Student: What is the starting design, and how does it sit?

Tutor: It is an 84-residue helical minibinder against shikimate kinase from Eubacteriales.

Target: MYDKISTWLDSVFDRSIPEGVVSVCFNLYEDGDGSWSLEVVGCSSFDSEDPDWACDEVTDFETRDEPFTWTEEAIWEKVLSDITKILYQYIQEGKASGYLNSLDGVAVGFVDGDLNILVEKE

Starting binder: QLSEEKISQLSPEQLAKLANRAQRKADNIQAWLEAHGLPYDPEKHDEYEAQFRQSTDPLERRLYQLAITVYKRRLLAAVLEALQ

The two are predicted to dock like this:
Amino acid sequence: MYDKISTWLDSVFDRSIPEGVVSVCFNLYEDGDGSWSLEVVGCSSFDSEDPDWACDEVTDFETRDEPFTWTEEAIWEKVLSDITKILYQYIQEGKASGYLNSLDGVAVGFVDGDLNILVEKE
Amino acid sequence: QLSEEKISQLSPEQLAKLANRAQRKADNIQAWLEAHGLPYDPEKHDEYEAQFRQSTDPLERRLYQLAITVYKRRLLAAVLEALQ
């Protein structure tokens, strides 16, 4: 799974990134019947204490029309844990590691849930 | 993915923030759907769920999945607002 997500993220962050993007939110969706989706959204603010920043979406940097989709027979807590570990690994060793670590913040979570912060500046 | 147990532990101020956030996320997705050819209608929710299961086109499936998400976010916000 890491190799597939890593390849997808390489293609996402090879795109032109608008100047207004200071943070990235990885949104998870439960599609049903063991199907899941991951999308990347650039955001214009960040606050490690208040997740409202994840609502400040930059409309010209997102993968909402073409998310990463996979099947996994697991409860949502395990899916979140699996993706969180994969994203931590990508942030350490992936092609866009330098870019992601330069942001004000990076987080992952289900679109209707809490966020796990992966990168934050002081 | 909030549990009933976690929601019961939140203060009125925390509930209001969650409700507002749910509405803001729903607003973003709804605006995106309209820009991509799906004028969102909450009365069509059952239709969106049925179409999501039947469709084989990836973009159509994504549009309907996002419409289902808008419905769930709006419902969550309404529940949180009622708990205040």

Binder helix 2 runs along an acidic stretch of the target, from Asp50 to Asp65. Helix 4 covers target Tyr29 and reaches Asp112, while binder Gln1 rests against target Trp76 and Phe110. All structures and effects on binding here are computed, not measured.

Student: What does L2N do, in the binder's opening loop?

Tutor: It makes no real difference in silico. Leu2 only grazes target Asp112 and Asp114, and Asn2 finds no lasting partner, so there seems little to lose.

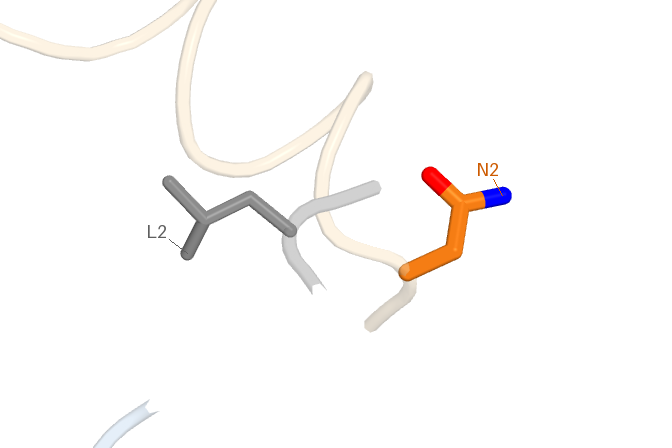
L2N, with no target residue near enough to draw; close-ups show old side chains in gray, new ones in orange and target residues in blue. In every panel, a dashed line is a polar contact in that particular model; a bond that most other predictions lack is treated as absent in the text.

Student: And R73E, in helix 4?

Tutor: It outperforms the start in silico and becomes the incumbent. Arg73 hydrogen-bonds to the backbone of target Val111 and Asp112. Glu73 keeps the Asp112 bond and packing but brings like charges together, so these contacts don't explain the gain. Elsewhere, binder Lys17 adds a salt bridge to target Asp52.

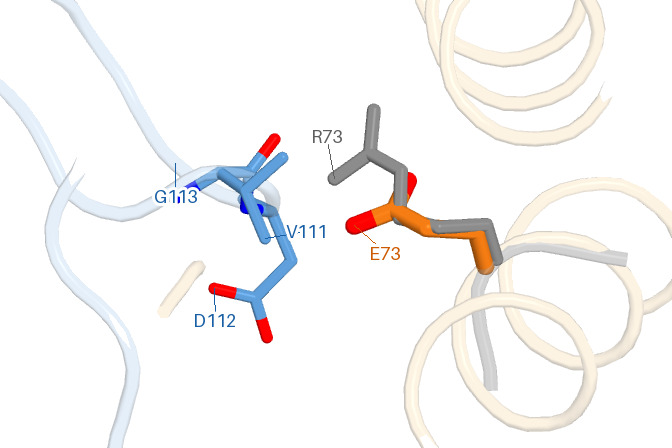
R73E beside target Val111, Asp112 and Gly113.

Student: What about Q1Y+R24Y, in the opening loop and helix 2?

Tutor: The modelled interaction gets weaker. Tyr1 still touches target Glu30, Trp76 and Phe110, but loses Gln1's backbone hydrogen bonds with Asp112. Tyr24 replaces a salt bridge to target Asp56 with a neutral hydrogen bond. Either mutation could be responsible.

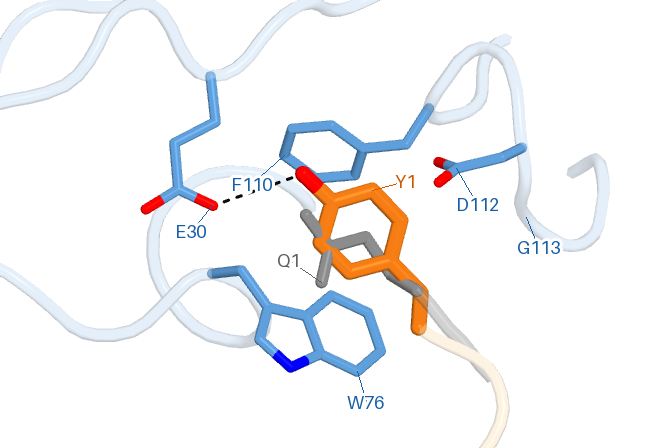
Q1Y among target Glu30, Trp76, Phe110 and Asp112.

Student: How does Q1N+E73W fare?

Tutor: It underperforms the incumbent in silico. The shorter Asn1 no longer reaches target Glu30 or Phe110. Trp73 leans on target Val111 and gives up Asp112. Both changes plausibly loosen this corner, and their effects can't be separated.

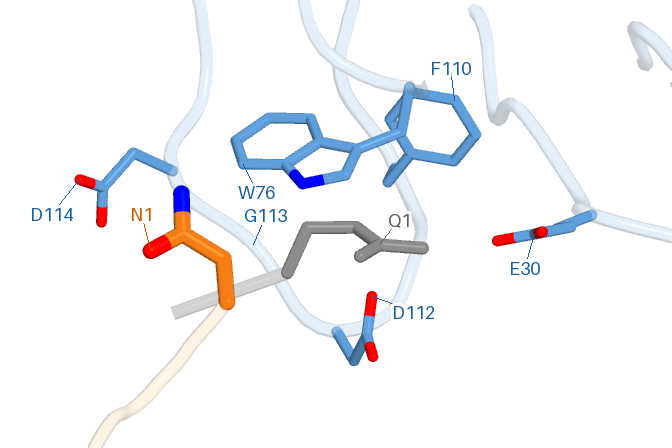
Q1N near target Glu30, Trp76, Phe110 and Asp112.

Student: And W32H, in helix 2?

Tutor: The prediction is about level, so Trp32 stays. Histidine still lies against target Arg64, while its hydrogen bond goes to Asp65 instead of Glu62. Binder His36 also engages that aspartate, perhaps offsetting the smaller ring.

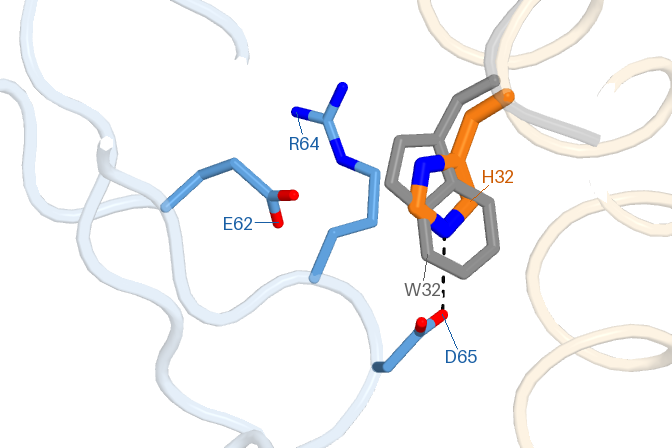
W32H with target Glu62, Arg64 and Asp65.

Student: What happens with H36R, a turn further along?

Tutor: It is computed to be neutral. In the incumbent, His36 has no stable partner. Arg36 forms a salt bridge with target Glu62, but such pairs often gain little over contact with water.

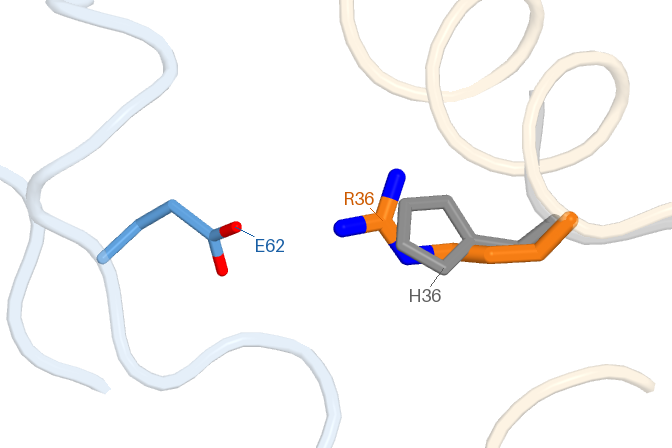
H36R beside target Glu62.

Student: What about K17R+R62K, in helices 2 and 4?

Tutor: The modelled interaction gets much weaker, although charge is conserved. Arg17 loses Lys17's salt bridges to target Asp50 and Asp52. Binder Arg62 packs on target Tyr29, pairs with Glu39 and hydrogen-bonds to the Arg64 backbone; Lys62 keeps only a contact with Pro67. Arginine's broad guanidinium group may be needed there, though this pair can't prove it.

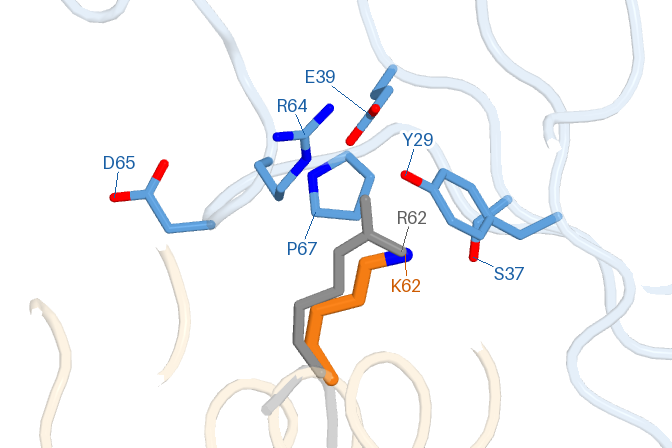
R62K near target Tyr29, Glu39, Arg64 and Pro67.

Student: And R24K+Q65A, in the same helices?

Tutor: The computed result hardly moves. Lys24 stays on target Cys55 and switches its salt bridge from Asp56 to Asp52. Ala65 nestles against target Asp31, which Gln65 only brushes. Neighboring acids apparently offer interchangeable partners.

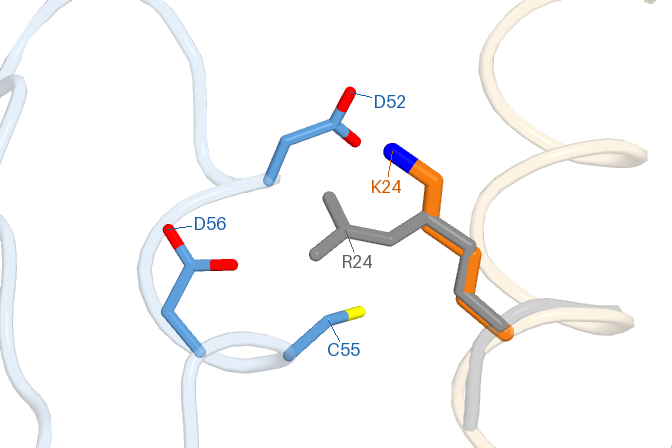
R24K with target Asp52, Cys55 and Asp56.

Student: What does L66R do, in helix 4?

Tutor: It is computed to be unfavorable. Leu66 packs against target Tyr29 and Arg64. Arg66 keeps Tyr29 and gains a salt bridge to Asp31 and a hydrogen bond to Ser37, but leaves Arg64. Binder Lys25 also loses its bond to the target Val111 backbone. The new polar contacts may not repay the disturbed fit.

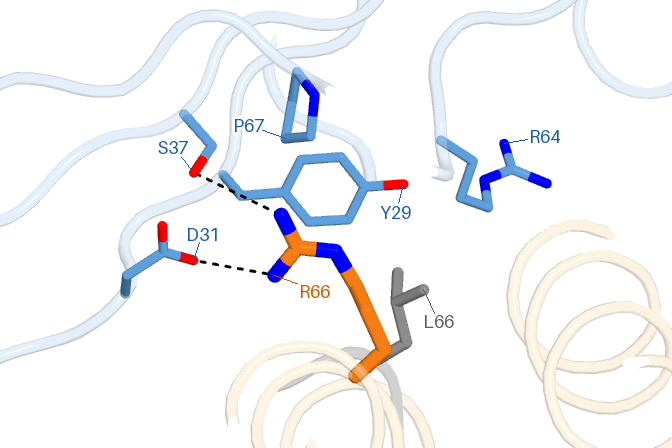
L66R among target Tyr29, Asp31, Ser37 and Arg64.

Student: And N28R, in helix 2?

Tutor: That underperforms in silico. Like Asn28, arginine hydrogen-bonds to the target Cys55 backbone and lies against Glu57, so local contacts don't explain it. Binder Lys17 loses its salt bridges, however, hinting that the longer side chain shifts the helix.

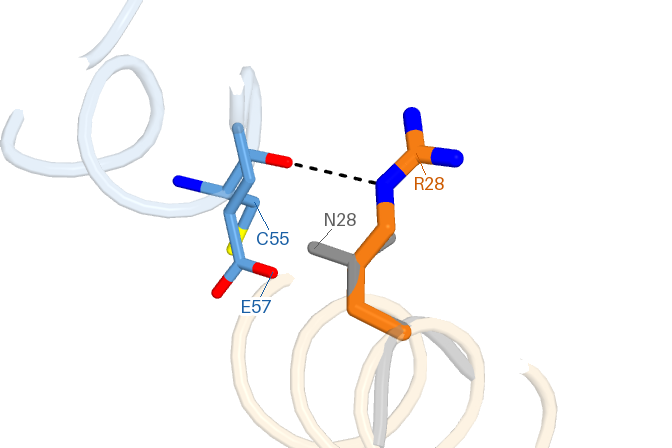
N28R beside target Cys55 and Glu57.

Student: What about R24K+N28S?

Tutor: The pair is computed to be strongly unfavorable. Lys24 again moves to target Asp52. Ser28 hydrogen-bonds to target Glu57 but loses the Cys55 backbone, and binder Lys25 lets go of the Val111 backbone. Since R24K was tolerated alongside Q65A, suspicion falls on serine, which may be too short.

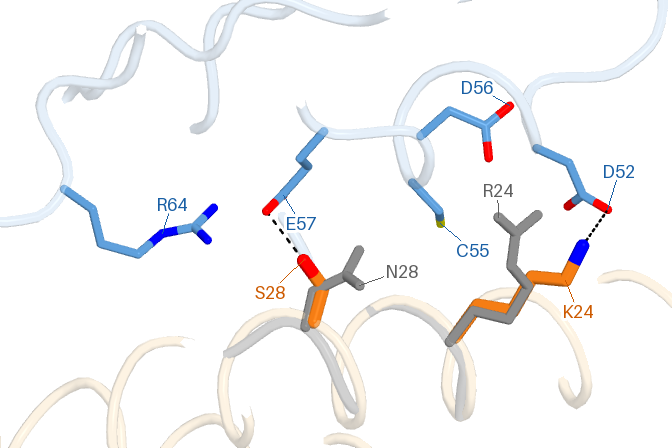
R24K+N28S with target Asp52, Cys55, Asp56 and Glu57.

Student: How does R62Y fare?

Tutor: It underperforms by a wide margin in silico. Tyrosine packs against target Tyr29, Ser37, Arg64 and Pro67, but the Glu39 salt bridge becomes a neutral hydrogen bond and the bond to the Arg64 backbone disappears. Lysine lost those too, suggesting this site needs arginine's combination of charge, reach and hydrogen bonding.

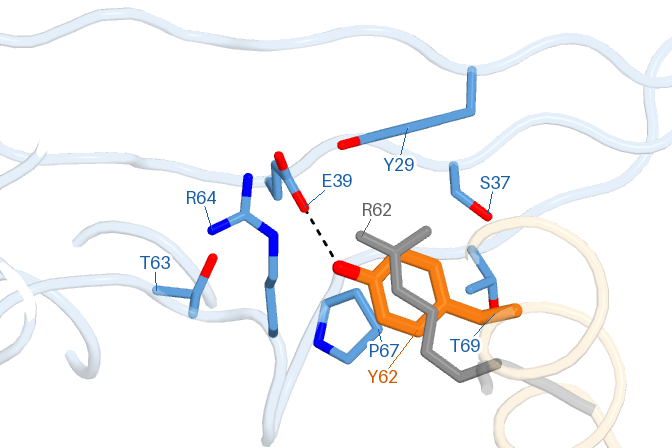
R62Y among target Tyr29, Ser37, Glu39, Arg64 and Pro67.

Student: And K6M, in helix 1?

Tutor: The modelled interaction is essentially unchanged. Methionine gives up the salt bridge to target Asp114, while binder Arg21 gains bridges to Asp50 and Asp52. The lysine's bridge looks dispensable.

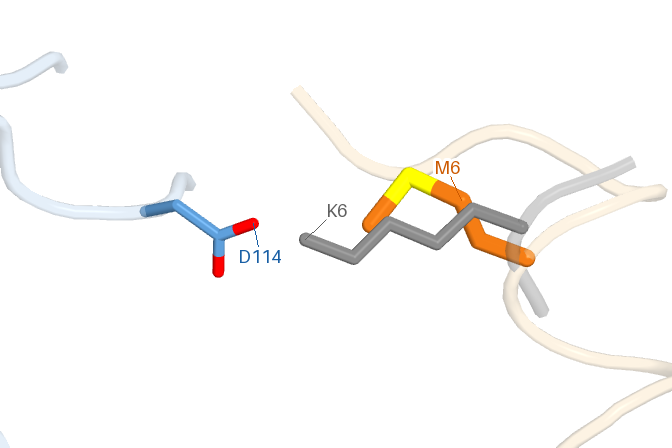
K6M beside target Asp114.

Student: What does W32H+E73L do?

Tutor: The modelled interaction gets stronger, and this becomes the incumbent. Binder His32 and His36 both hydrogen-bond to target Asp65. Leu73 packs on target Asp112, losing glutamate's backbone bond but also its charge repulsion. W32H alone was neutral, so the gain probably comes from leucine or from the combination.

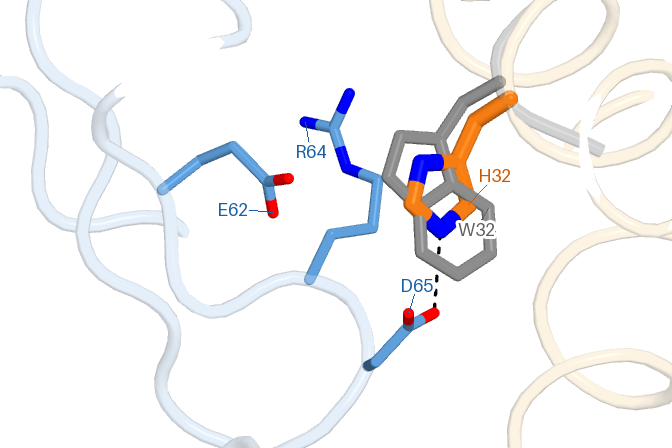
W32H, from W32H+E73L, with target Glu62, Arg64 and Asp65.

Student: What about Q1P+L59K, in the opening loop and helix 4?

Tutor: It ties with the new incumbent in silico. Pro1 loses Gln1's hydrogen bonds but packs against target Trp76, Phe110 and Asp112. Lys59 trades leucine's contact with target Asp65 for a salt bridge to Glu66. Both may be harmless, or their effects may cancel.

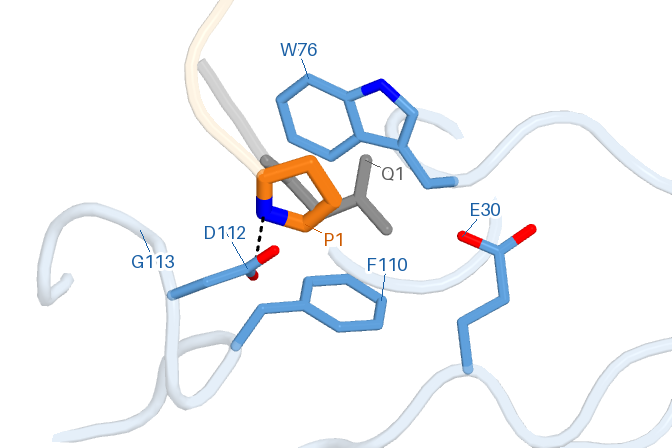
Q1P near target Glu30, Trp76, Phe110 and Asp112.

Student: And K6R?

Tutor: No clear change is predicted. Arginine makes the same salt bridge to target Asp114 that lysine does.

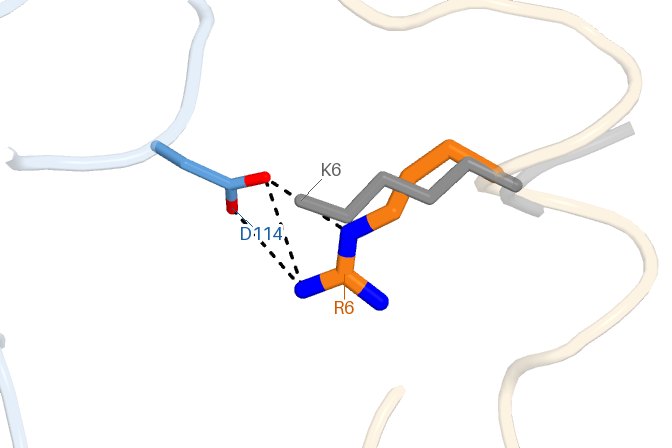
K6R beside target Asp114.

Student: What if it is K6R+K72R, adding a helix 4 mutation?

Tutor: That round is also level in silico. Arg6 keeps the bridge. Arg72 hydrogen-bonds to the backbone of target Glu30, a residue Lys72 scarcely reaches, but with no evident benefit.

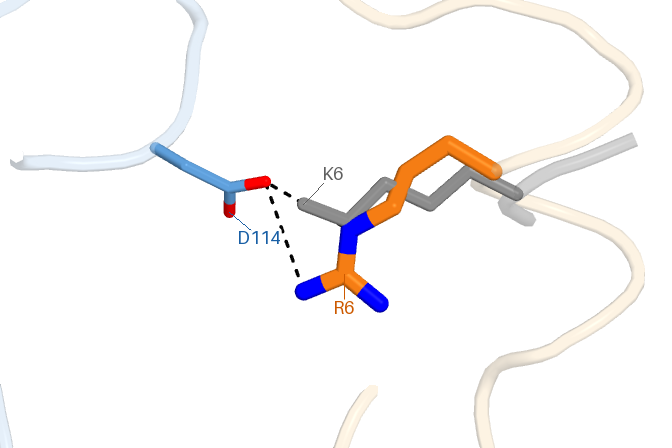
K6R, from K6R+K72R, beside target Asp114.

Student: And K6S+L76M, in helices 1 and 4?

Tutor: The pair is computed to be neutral. Ser6 loses touch with the target, and Met76 rests on target Asp112 as leucine does. Again, position 6 seems to need no charge.

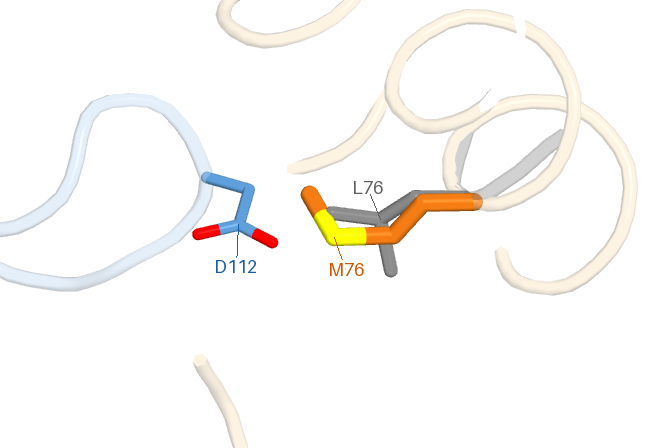
L76M against target Asp112.

Student: What does H36R do on this incumbent?

Tutor: Here the modelled interaction gets far weaker. With His32 nearby, His36 hydrogen-bonds to target Asp65 and packs against it. Arg36 makes a salt bridge there instead, but binder Arg62 loses target Glu39, Leu59 leaves Asp65, and Gln1 loses a backbone bond to Asp112. A mutation tolerated beside Trp32 now seems to dislodge contacts elsewhere.

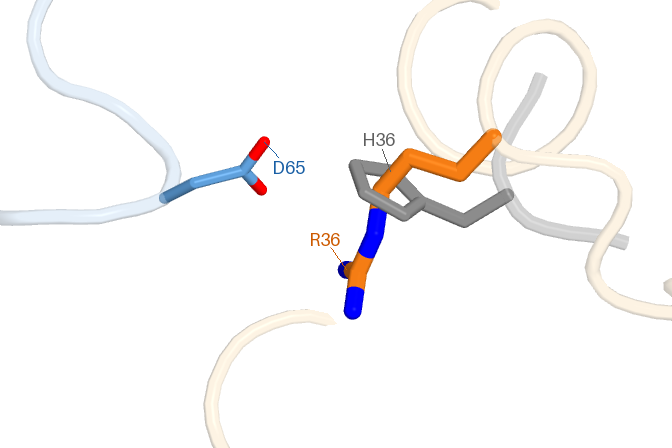
H36R beside target Asp65.

Student: Which design is best overall?

Tutor: The one from round 14, which carries W32H+R73L relative to the start. It far outperforms the start in silico, and its interface is predicted with confidence.

Final binder: QLSEEKISQLSPEQLAKLANRAQRKADNIQAHLEAHGLPYDPEKHDEYEAQFRQSTDPLERRLYQLAITVYKLRLLAAVLEALQ

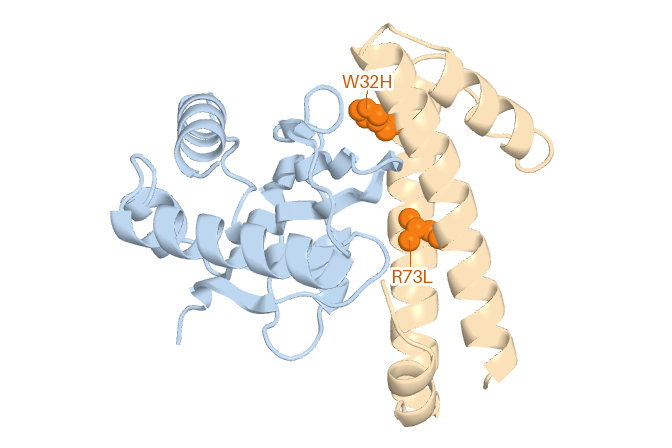
The final complex, with the target in pale blue, the binder in pale orange and side chains that differ from the start as orange spheres.

Student: So what does this target want from a binder?

Tutor: The predictions favor arginine at binder position 62, reaching target Glu39 and the Arg64 backbone, with leucine at 66 against target Tyr29. Along helix 2, they favor asparagine at 28 for the target Cys55 backbone, and the best design keeps basic residues at 17, 21, 24 and 25 facing the acidic surface. Histidines at 32 and 36 share target Asp65, alongside an uncharged leucine at 73 against target Asp112. Position 1 packs on target Trp76 and Phe110, with glutamine or possibly proline, while positions 2 and 6 look permissive.

The predictions argue against replacing binder Arg62 or Asn28, and against arginine at 66, or at 36 once His32 is present. Although the target is acidic, an extra salt bridge is not expected to help if it disturbs the existing fit.